Minibinder recognition of the CRISPR protein Csm2

The target was the CRISPR system Cms protein Csm2 from a Syntrophomonadaceae bacterium.

Target sequence: MGMNRPPIPGGPGGRPRNTSGGRSNLDNSAVRDALQNVRQLLDKDQDPYGELLIQTAEAMGRHLANNRMTTAQIRKLFSEVRKLNFKDDGPYKTNMMRAKLAYTAGRHREVGDLQQVLDKALIEVGTSEEKFNRFENFFEAIVAYHKKYGGKD

Starting binder sequence: MLSEFDQEVLQFIAKSMEEYPEQVSEESIDEMVDFMSDYFDDPADLEEFRSALMEFLRAIKEKKKEKKAQ

Predicted starting complex, target first:
């Protein structure tokens, strides 16, 4: 069979977050679980009541707060999502959001875990307005749990 | 001068503009530049980034004109 090449990480500026040694198993677990669950939590048939969405968002929010992502950083990125009018220019605008996430993570390493999860989510959104609405709910929940678990103002 | 990382981001944006030419606008470029302005230390680099995006937009608009003329 042909060579199995690992896929190129995310969009522009994607970086594996696993390069630093000594990371706790809890930190790795939250990001790993989020990456595994993204497709399901954006799918209304697989997560009809948002239970997986909320559980995943709580773990990510706690992780990001413990990894020193600030409230200012996460709210700035969420505000860009709130500006999106998916109906008019959805797929192009989600790719622009992917660029904004990658650029921020390239400048601020503590954003990298969020960038990886949200980049995969935006790829899964594709052209689906329904998945975009769930993505926005997912990100909003991450913001809320980040604050709950002591993200700095 | 734009860094290699800045150029990689530009290439991703340009590819997206080519994939969705009906959805590209000056407004979308202005929004990206406004967002990026917090991260550029040198305003000349931000202007270079903006100019590159506007060149991509002009190229897309020129292709649309050629299509209509056929």
């Amino acid at each position: 069979m042909g060579m199995n090449r690992p896929p190129i990480p995310g969009g522009p500026g994607g970086r594996p977050r696993n390069t630093s040694g000594g990371r706790s198993n809890l930190d790795n677990s939250a990001v790993r679980d989020a990456l595994q669950n993204v497709r399901q939590l954006l799918d209304k048939d697989q997560d009809p009541y948002g239970e997986l969405l909320i559980q995943t968002a709580e773990a990510m929010g706690r992780h990001l707060a413990n990894n020193r992502m600030t409230t200012a950083q996460i709210r700035k990125l969420f505000s860009e999502v709130r500006k999106l009018n998916f109906k008019d220019d959805g797929p192009y605008k989600t790719n622009m959001m992917r660029a904004k996430l990658a650029y921020t993570a390239g400048r601020h390493r503590e954003v990298g875990d969020l960038q990886q999860v949200l980049d995969k989510a935006l790829i899964e959104v594709g052209t689906s307005e329904e998945k975009f609405n769930r993505f926005e709910n997912f990100f909003e929940a991450i913001v809320a749990y980040h604050k709950k678990y002591g993200g700095k103002d | 001068m734009l860094s290699e990382f800045d150029q990689e981001v530009l290439q991703f944006i340009a590819k997206s503009m080519e994939e969705y030419p009906e959805q590209v606008s000056e407004e979308s470029i202005d929004e990206m530049v406004d967002f990026m302005s917090d991260y550029f230390d040198d305003p000349a680099d931000l202007e270079e980034f903006r100019s590159a995006l506007m060149e991509f937009l002009r190229a897309i608009k020129e292709k649309k004109k050629e299509k209509k003329a056929q």

All structures and outcomes here were predicted computationally, and none was checked by experiment.

Trial 1. M32I changed a methionine in the binder's second helix that lay against target Met96 and Lys100. Predicted binding was essentially unchanged relative to the starting design, which remained the best design so far. Isoleucine kept both contacts, suggesting that a branched hydrophobic side chain could serve here too.

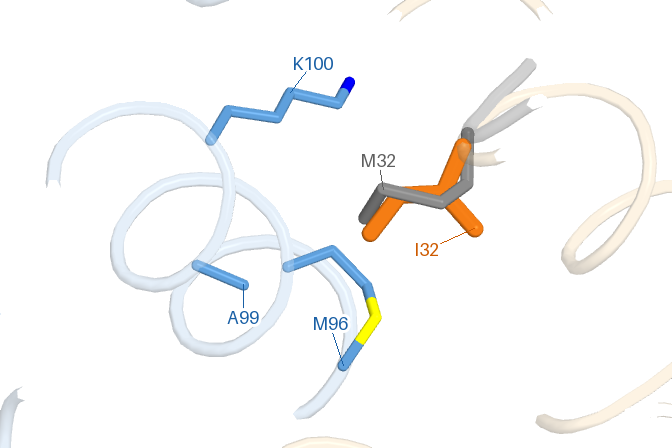
M32I near target Met96, Ala99 and Lys100, with the old side chain in gray, the new one in orange and target residues in blue. Each close-up shows one of several predicted models, with close polar atoms joined by dashes; only those that persist from model to model count as bonds in the text.

Trial 2. F5D+Y20L changed Phe5, in the binder's first helix, which rested on target Tyr103 and Gly106, and the loop residue Tyr20, which touched target Pro91 and Tyr92. Predicted binding went down sharply. Asp5 made no lasting target contact, Leu20 traded Pro91 for Asn95, and binder Tyr39 lost its packing against target Thr104 and His108. Removing either ring could have cost nonpolar contact, and their effects could not be separated.

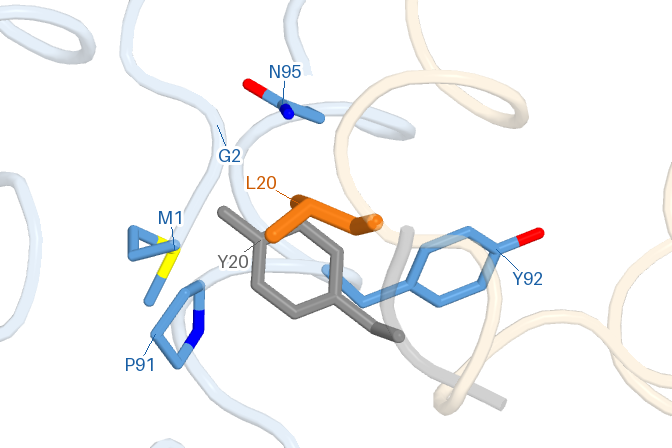
Y20L with target Pro91, Tyr92 and Asn95.

Trial 3. M36E replaced a second-helix methionine that leaned on target Tyr103. Modelled binding under this change was impaired. Glu36 still touched Tyr103, and binder Asp41 gained a salt bridge to target Arg107, but binder Tyr39 lost its contact with target Lys76 and its hydrogen bond to Thr104. A carboxylate, costly to strip of water, was probably a poor neighbor for the aromatic ring.

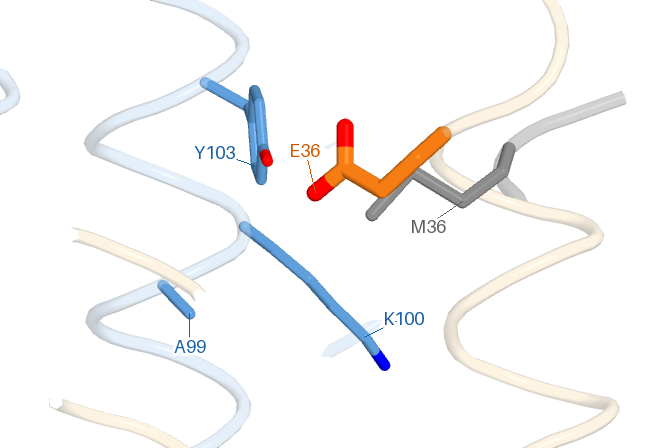
M36E with target Ala99, Lys100 and Tyr103.

Trial 4. F5I replaced the binder ring that covered target Tyr103 and Gly106. With it introduced, binding was predicted to stay about the same, and the change was not kept. Ile5 preserved both contacts, although binder Tyr39 stopped packing against target Arg107. Position 5 apparently did not need a ring if it stayed hydrophobic.

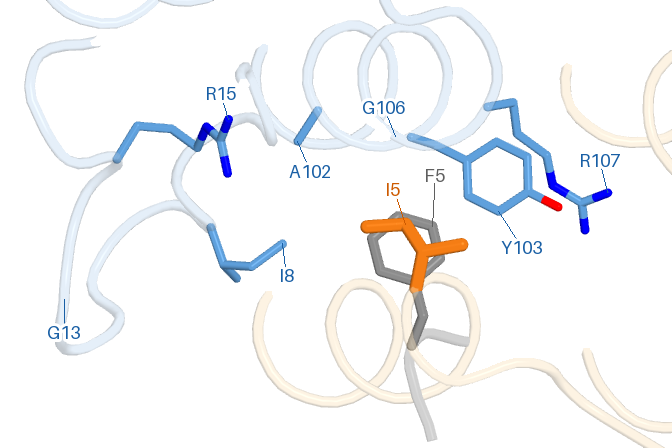
F5I with target Ala102, Tyr103, Gly106 and Arg107.

Trial 5. D38H+F40L changed binder Asp38, which formed a salt bridge from the second helix to target Lys76, and Phe40, which touched target Tyr103 from the following loop. Computed binding was about level with the best design so far, and neither change was retained. His38 lay against Lys76 without the salt bridge, Leu40 still met Tyr103, and binder Asp6 lost its contacts with that tyrosine. Unless the changes offset each other, neither the charge pair nor the ring was essential.

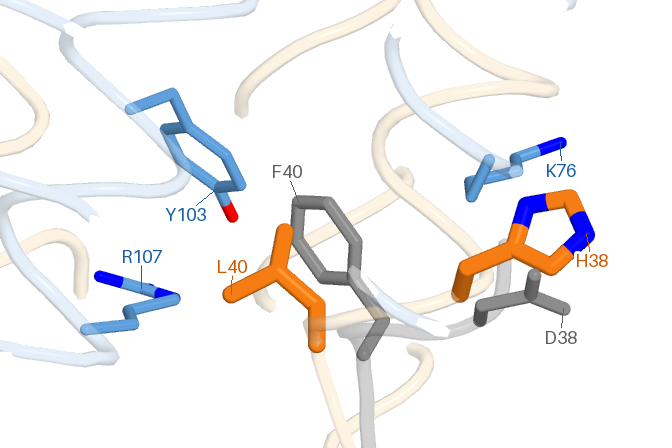
D38H+F40L with target Lys76, Tyr103 and Arg107.

Trial 6. Y20H+F35K changed binder Tyr20, beside target Pro91 and Tyr92, and the second-helix Phe35, which nestled among target Lys76, Leu77, Glu80 and Lys100. Predicted binding fell steeply. The complex had no reliable arrangement from which to read new contacts. Placing a positive charge near two target lysines was a plausible cause, but the smaller, more polar ring at position 20 may also have contributed.

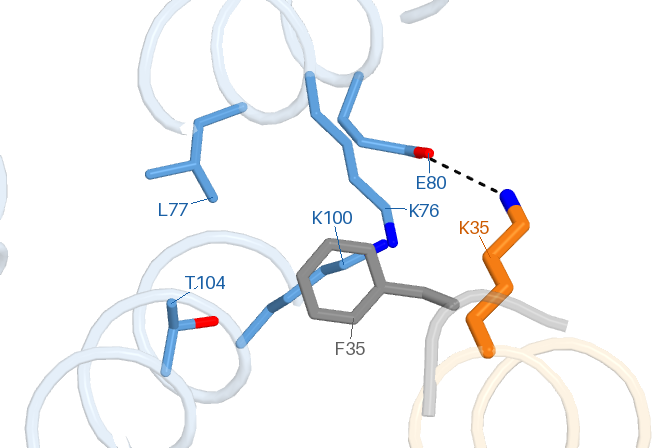
F35K with target Lys76, Leu77, Glu80 and Lys100.

Trial 7. M17L changed a first-helix methionine that touched target Tyr92. Binding to the target was predicted to be impaired. Leu17 still reached Tyr92, but binder Phe12 lost its packing with target Asn95, and binder Ser16 lost its hydrogen bond to the same residue. The branched side chain may have shifted how the helix sat, though the contacts did not establish the cause.

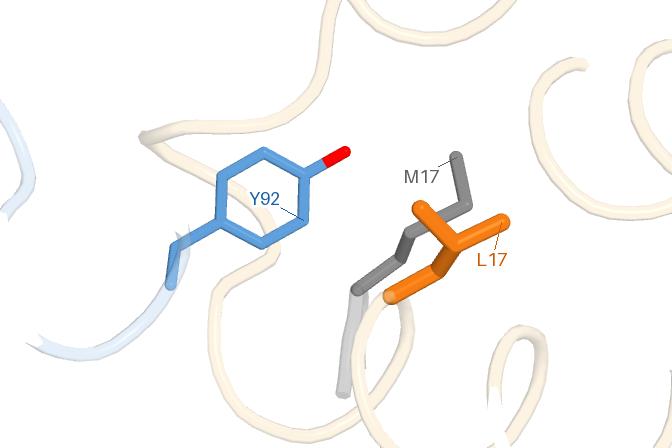
M17L with target Tyr92.

Trial 8. I13T changed a first-helix isoleucine seated on target Met96 and Ala99. Once it was introduced, predicted binding weakened. Thr13 reached only Met96, while binder Met32 shifted from Met96 to Ala99. The smaller, more polar threonine probably covered this hydrophobic patch less well.

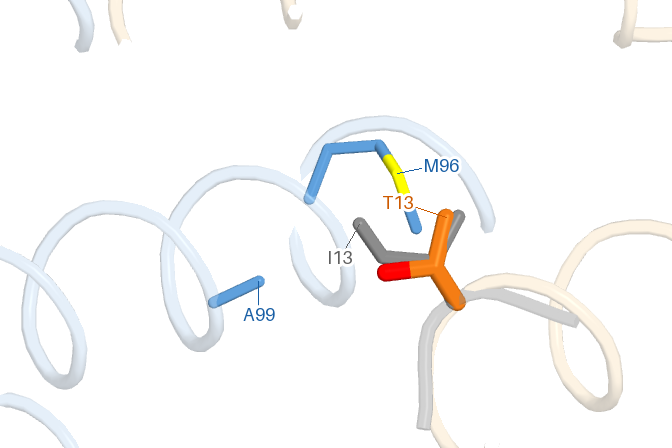
I13T with target Met96 and Ala99.

Trial 9. Q23E+F35W changed the binder's loop residue Gln23, which touched target Asp89 and Tyr92 and hydrogen-bonded to the latter's backbone, and Phe35, which met target Lys76, Leu77, Glu80 and Lys100. Predicted binding was weaker than for the best design so far. Glu23 lost the hydrogen bond and put a negative charge beside Asp89, whereas Trp35 kept all four partners and added a hydrogen bond to Glu80. Charge repulsion was a likely cost, although the larger ring could not be ruled out.

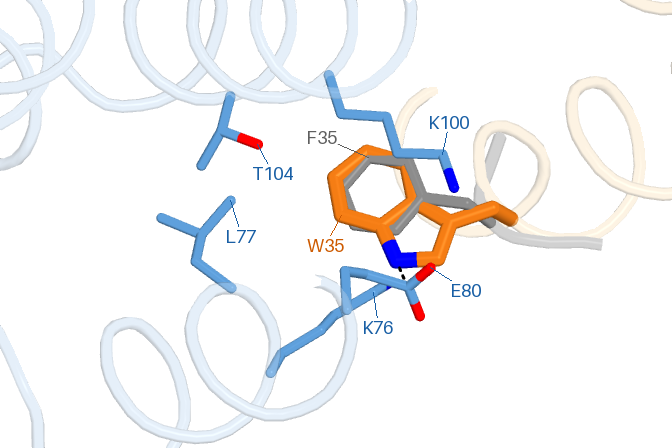
F35W with target Lys76, Leu77, Glu80 and Lys100.

Trial 10. I13F+M32I changed binder Ile13, on target Met96 and Ala99, and Met32, on target Met96 and Lys100. With the pair applied, modelled binding dropped heavily. Phe13 kept both partners, but Ile32 lost Lys100, binder Phe12 and Ser16 lost their packing and hydrogen bond, respectively, with target Asn95, and binder Met17 left target Tyr92. Since M32I alone had been tolerated, the ring at position 13 was probably too bulky, at least alongside Ile32.

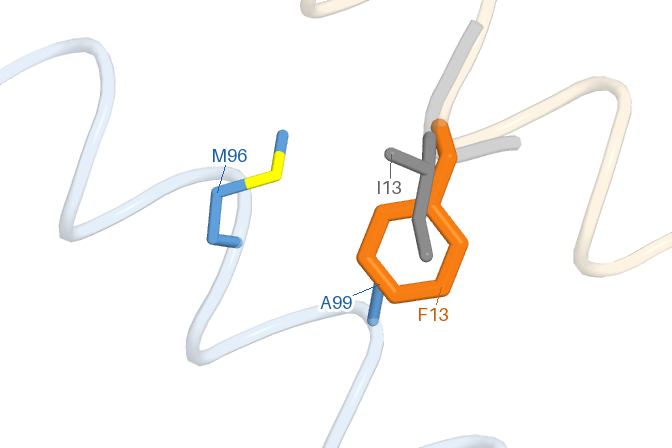
I13F with target Met96 and Ala99.

Trial 11. M17L+D38Q changed binder Met17, next to target Tyr92, and Asp38, the salt-bridge partner of target Lys76. Computed binding under these changes was impaired. Leu17 stayed on Tyr92, Gln38 only grazed Lys76, and binder Phe12 again lost target Asn95. M17L alone had caused a similar decline, so there was no clear additional penalty for losing the salt bridge.

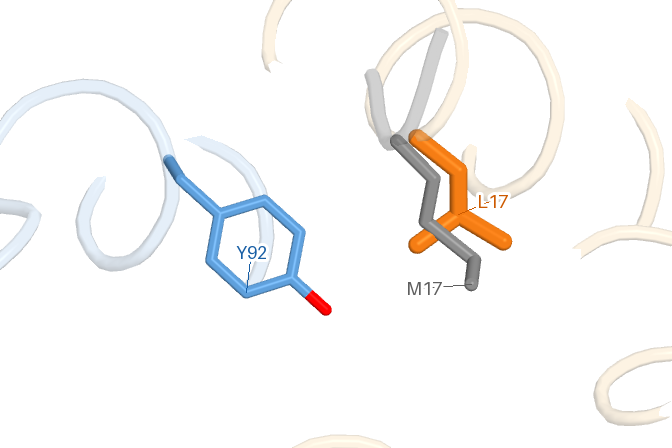
M17L with target Tyr92.

Trial 12. F5I+F35M replaced two binder rings, Phe5 on target Tyr103 and Gly106, and Phe35 among target Lys76, Leu77, Glu80 and Lys100. Binding was predicted to weaken greatly. The binder could not be placed on the target with any certainty. Because F5I alone had made little difference, F35M was the likelier cause, suggesting that a flexible hydrophobic chain could not stand in for the rigid ring.

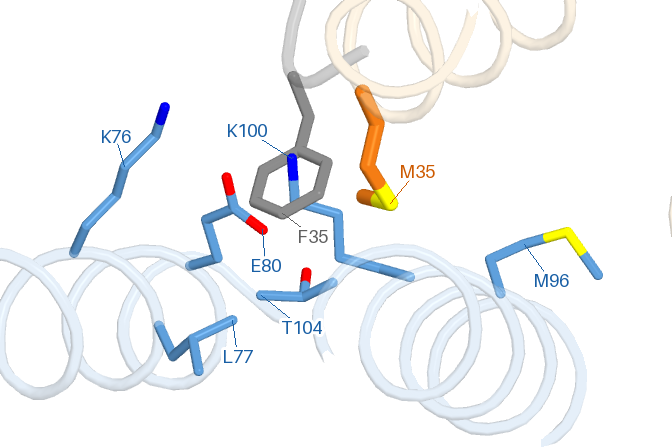
F35M with target Lys76, Leu77, Glu80 and Lys100.

Trial 13. E8D+F12H changed two first-helix residues: Glu8, which had no persistent target contact, and Phe12, which lay across target Asn95, Arg98 and Ala99. Predicted binding weakened relative to the best design so far. Asp8 also stayed out of contact, while His12 kept Arg98 and Ala99 and hydrogen-bonded to the Asn95 backbone. That bond may not have repaid the lost hydrophobic surface, but aspartate's poorer helix-forming tendency could also have mattered.

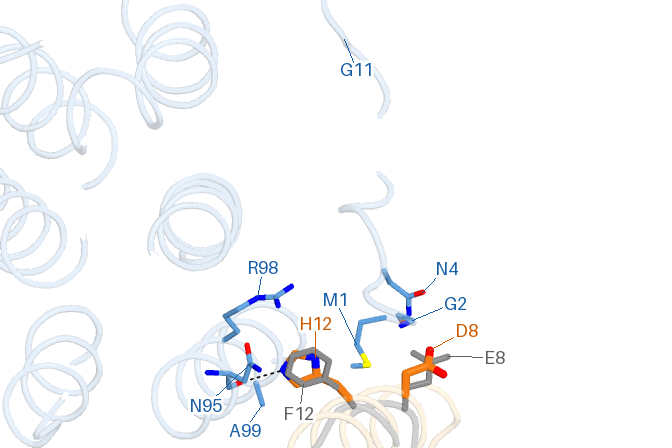
E8D+F12H with target Asn95, Arg98 and Ala99.

Trial 14. V9K+F40Y changed the binder's first-helix Val9 and loop Phe40, both of which touched target Tyr103. Modelled binding went down markedly. Lys9 reached Ala102 as well as Tyr103, Tyr40 added a hydrogen bond to Tyr103, and binder Asp6 stopped packing against it. Both changes brought polar groups to a largely nonpolar patch, where the cost of displacing their water may have outweighed the new contacts.

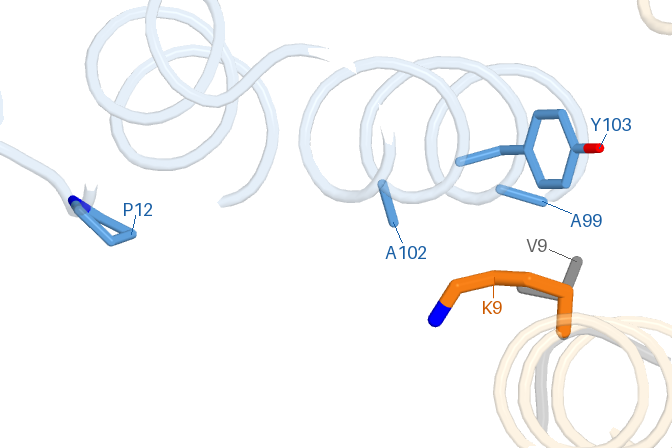
V9K with target Ala99, Ala102 and Tyr103.

Trial 15. F40M replaced the binder's loop phenylalanine beside target Tyr103. Predicted binding improved, and this variant became the best design so far. Met40 kept the Tyr103 contact, while binder Asp6 lost its packing there and binder Tyr39 lost its hydrogen bond to target Thr104 and its packing on Arg107. These contacts did not explain the gain; a flexible nonpolar chain may simply have fitted the tyrosine more comfortably.

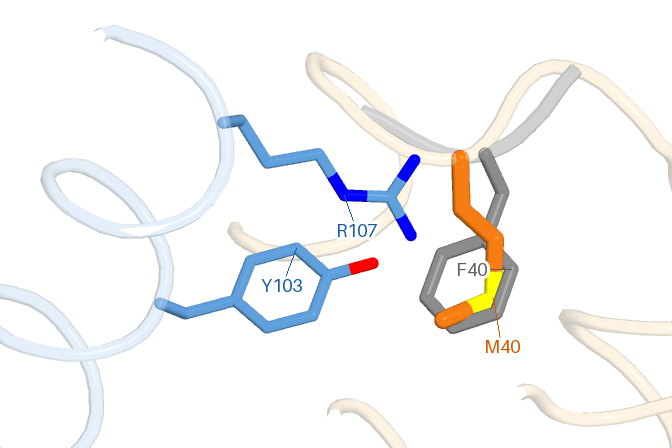
F40M with target Tyr103 and Arg107.

Trial 16. Q23N, made with F40M in place, shortened the binder glutamine that touched target Asp89 and Tyr92 and hydrogen-bonded to the Tyr92 backbone. Binding was predicted to stay about the same, and the change was not carried forward. Asn23 kept both neighbors without the hydrogen bond, while binder Glu31 gained a salt bridge to target Lys100 but approached the like-charged Glu80. The bond appeared dispensable, which favored repulsion over its loss as the cost of Glu23 in trial 9.

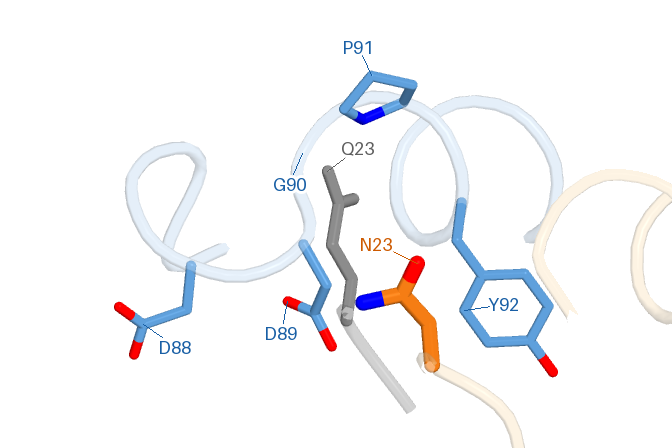
Q23N with target Asp89, Pro91 and Tyr92.

Trial 17. V9I+S16I, also made with F40M in place, changed two first-helix residues: Val9, on target Tyr103, and Ser16, which touched and hydrogen-bonded to target Asn95. Predicted binding improved relative to the best design so far, and both changes were kept. Ile9 added Ala102 to its contacts, and Ile16 spanned Tyr92, Asn95 and Met96. Binder Phe12 left Asn95, Met17 left Tyr92, Gln23 lost its hydrogen bond, and Glu31 again paired with target Lys100 near Glu80. Wider hydrophobic coverage probably outweighed the losses, although neither change was tested alone.

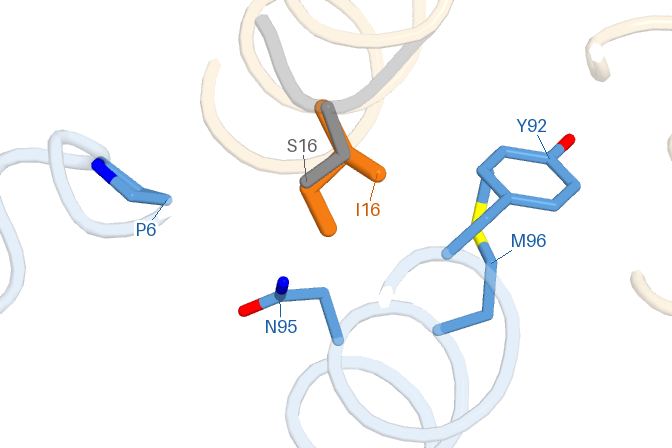
S16I with target Tyr92, Asn95 and Met96.

The best design overall carried V9I+S16I+F40M. It was predicted to bind far better than the starting design, with a confidently modelled interface.

Final binder sequence: MLSEFDQEILQFIAKIMEEYPEQVSEESIDEMVDFMSDYMDDPADLEEFRSALMEFLRAIKEKKKEKKAQ

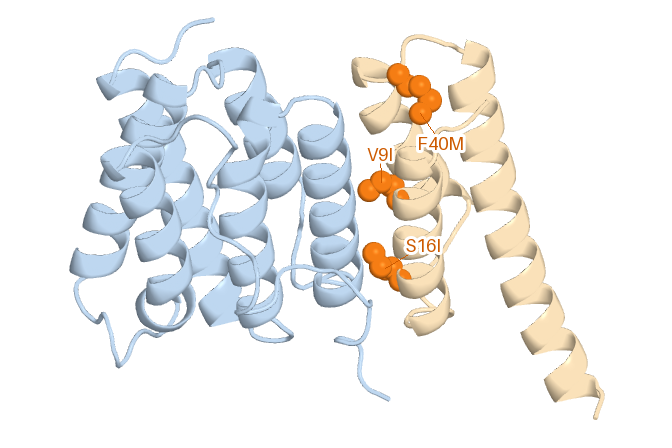
The whole final complex, with the target in pale blue, the binder in pale orange and the side chains that differ from the start as orange spheres.

The predictions favored hydrophobic coverage of the target helix running from Tyr92 to Tyr103. Around Tyr103, that meant phenylalanine or isoleucine at binder position 5 and methionine at 36 and 40. Isoleucines at 9 and 16, favored as a pair, extended the coverage to target Ala102 and the Tyr92, Asn95 and Met96 patch. Target Met96 and Ala99 suited isoleucine at 13 better than a smaller polar residue or, probably, a ring, while 32 accepted methionine or isoleucine. Methionine was preferred to leucine at 17.

Phe35, among target Lys76, Leu77, Glu80 and Lys100, appeared to be an anchor. It, Phe12 and Tyr20 were best retained, though each was replaced only alongside another change. Binder Tyr39, against target Lys76, Tyr103, Thr104 and His108, and the salt bridge from binder Asp6 to target Arg107 were never tested directly.

The predictions argued against charged side chains around target Tyr103 and probably against an acid beside Asp89 or a base at binder position 35. The Asp38 salt bridge and the hydrogen bonds from binder positions 16 and 23 seemed expendable, and added hydrogen bonds did not by themselves signal better predicted binding.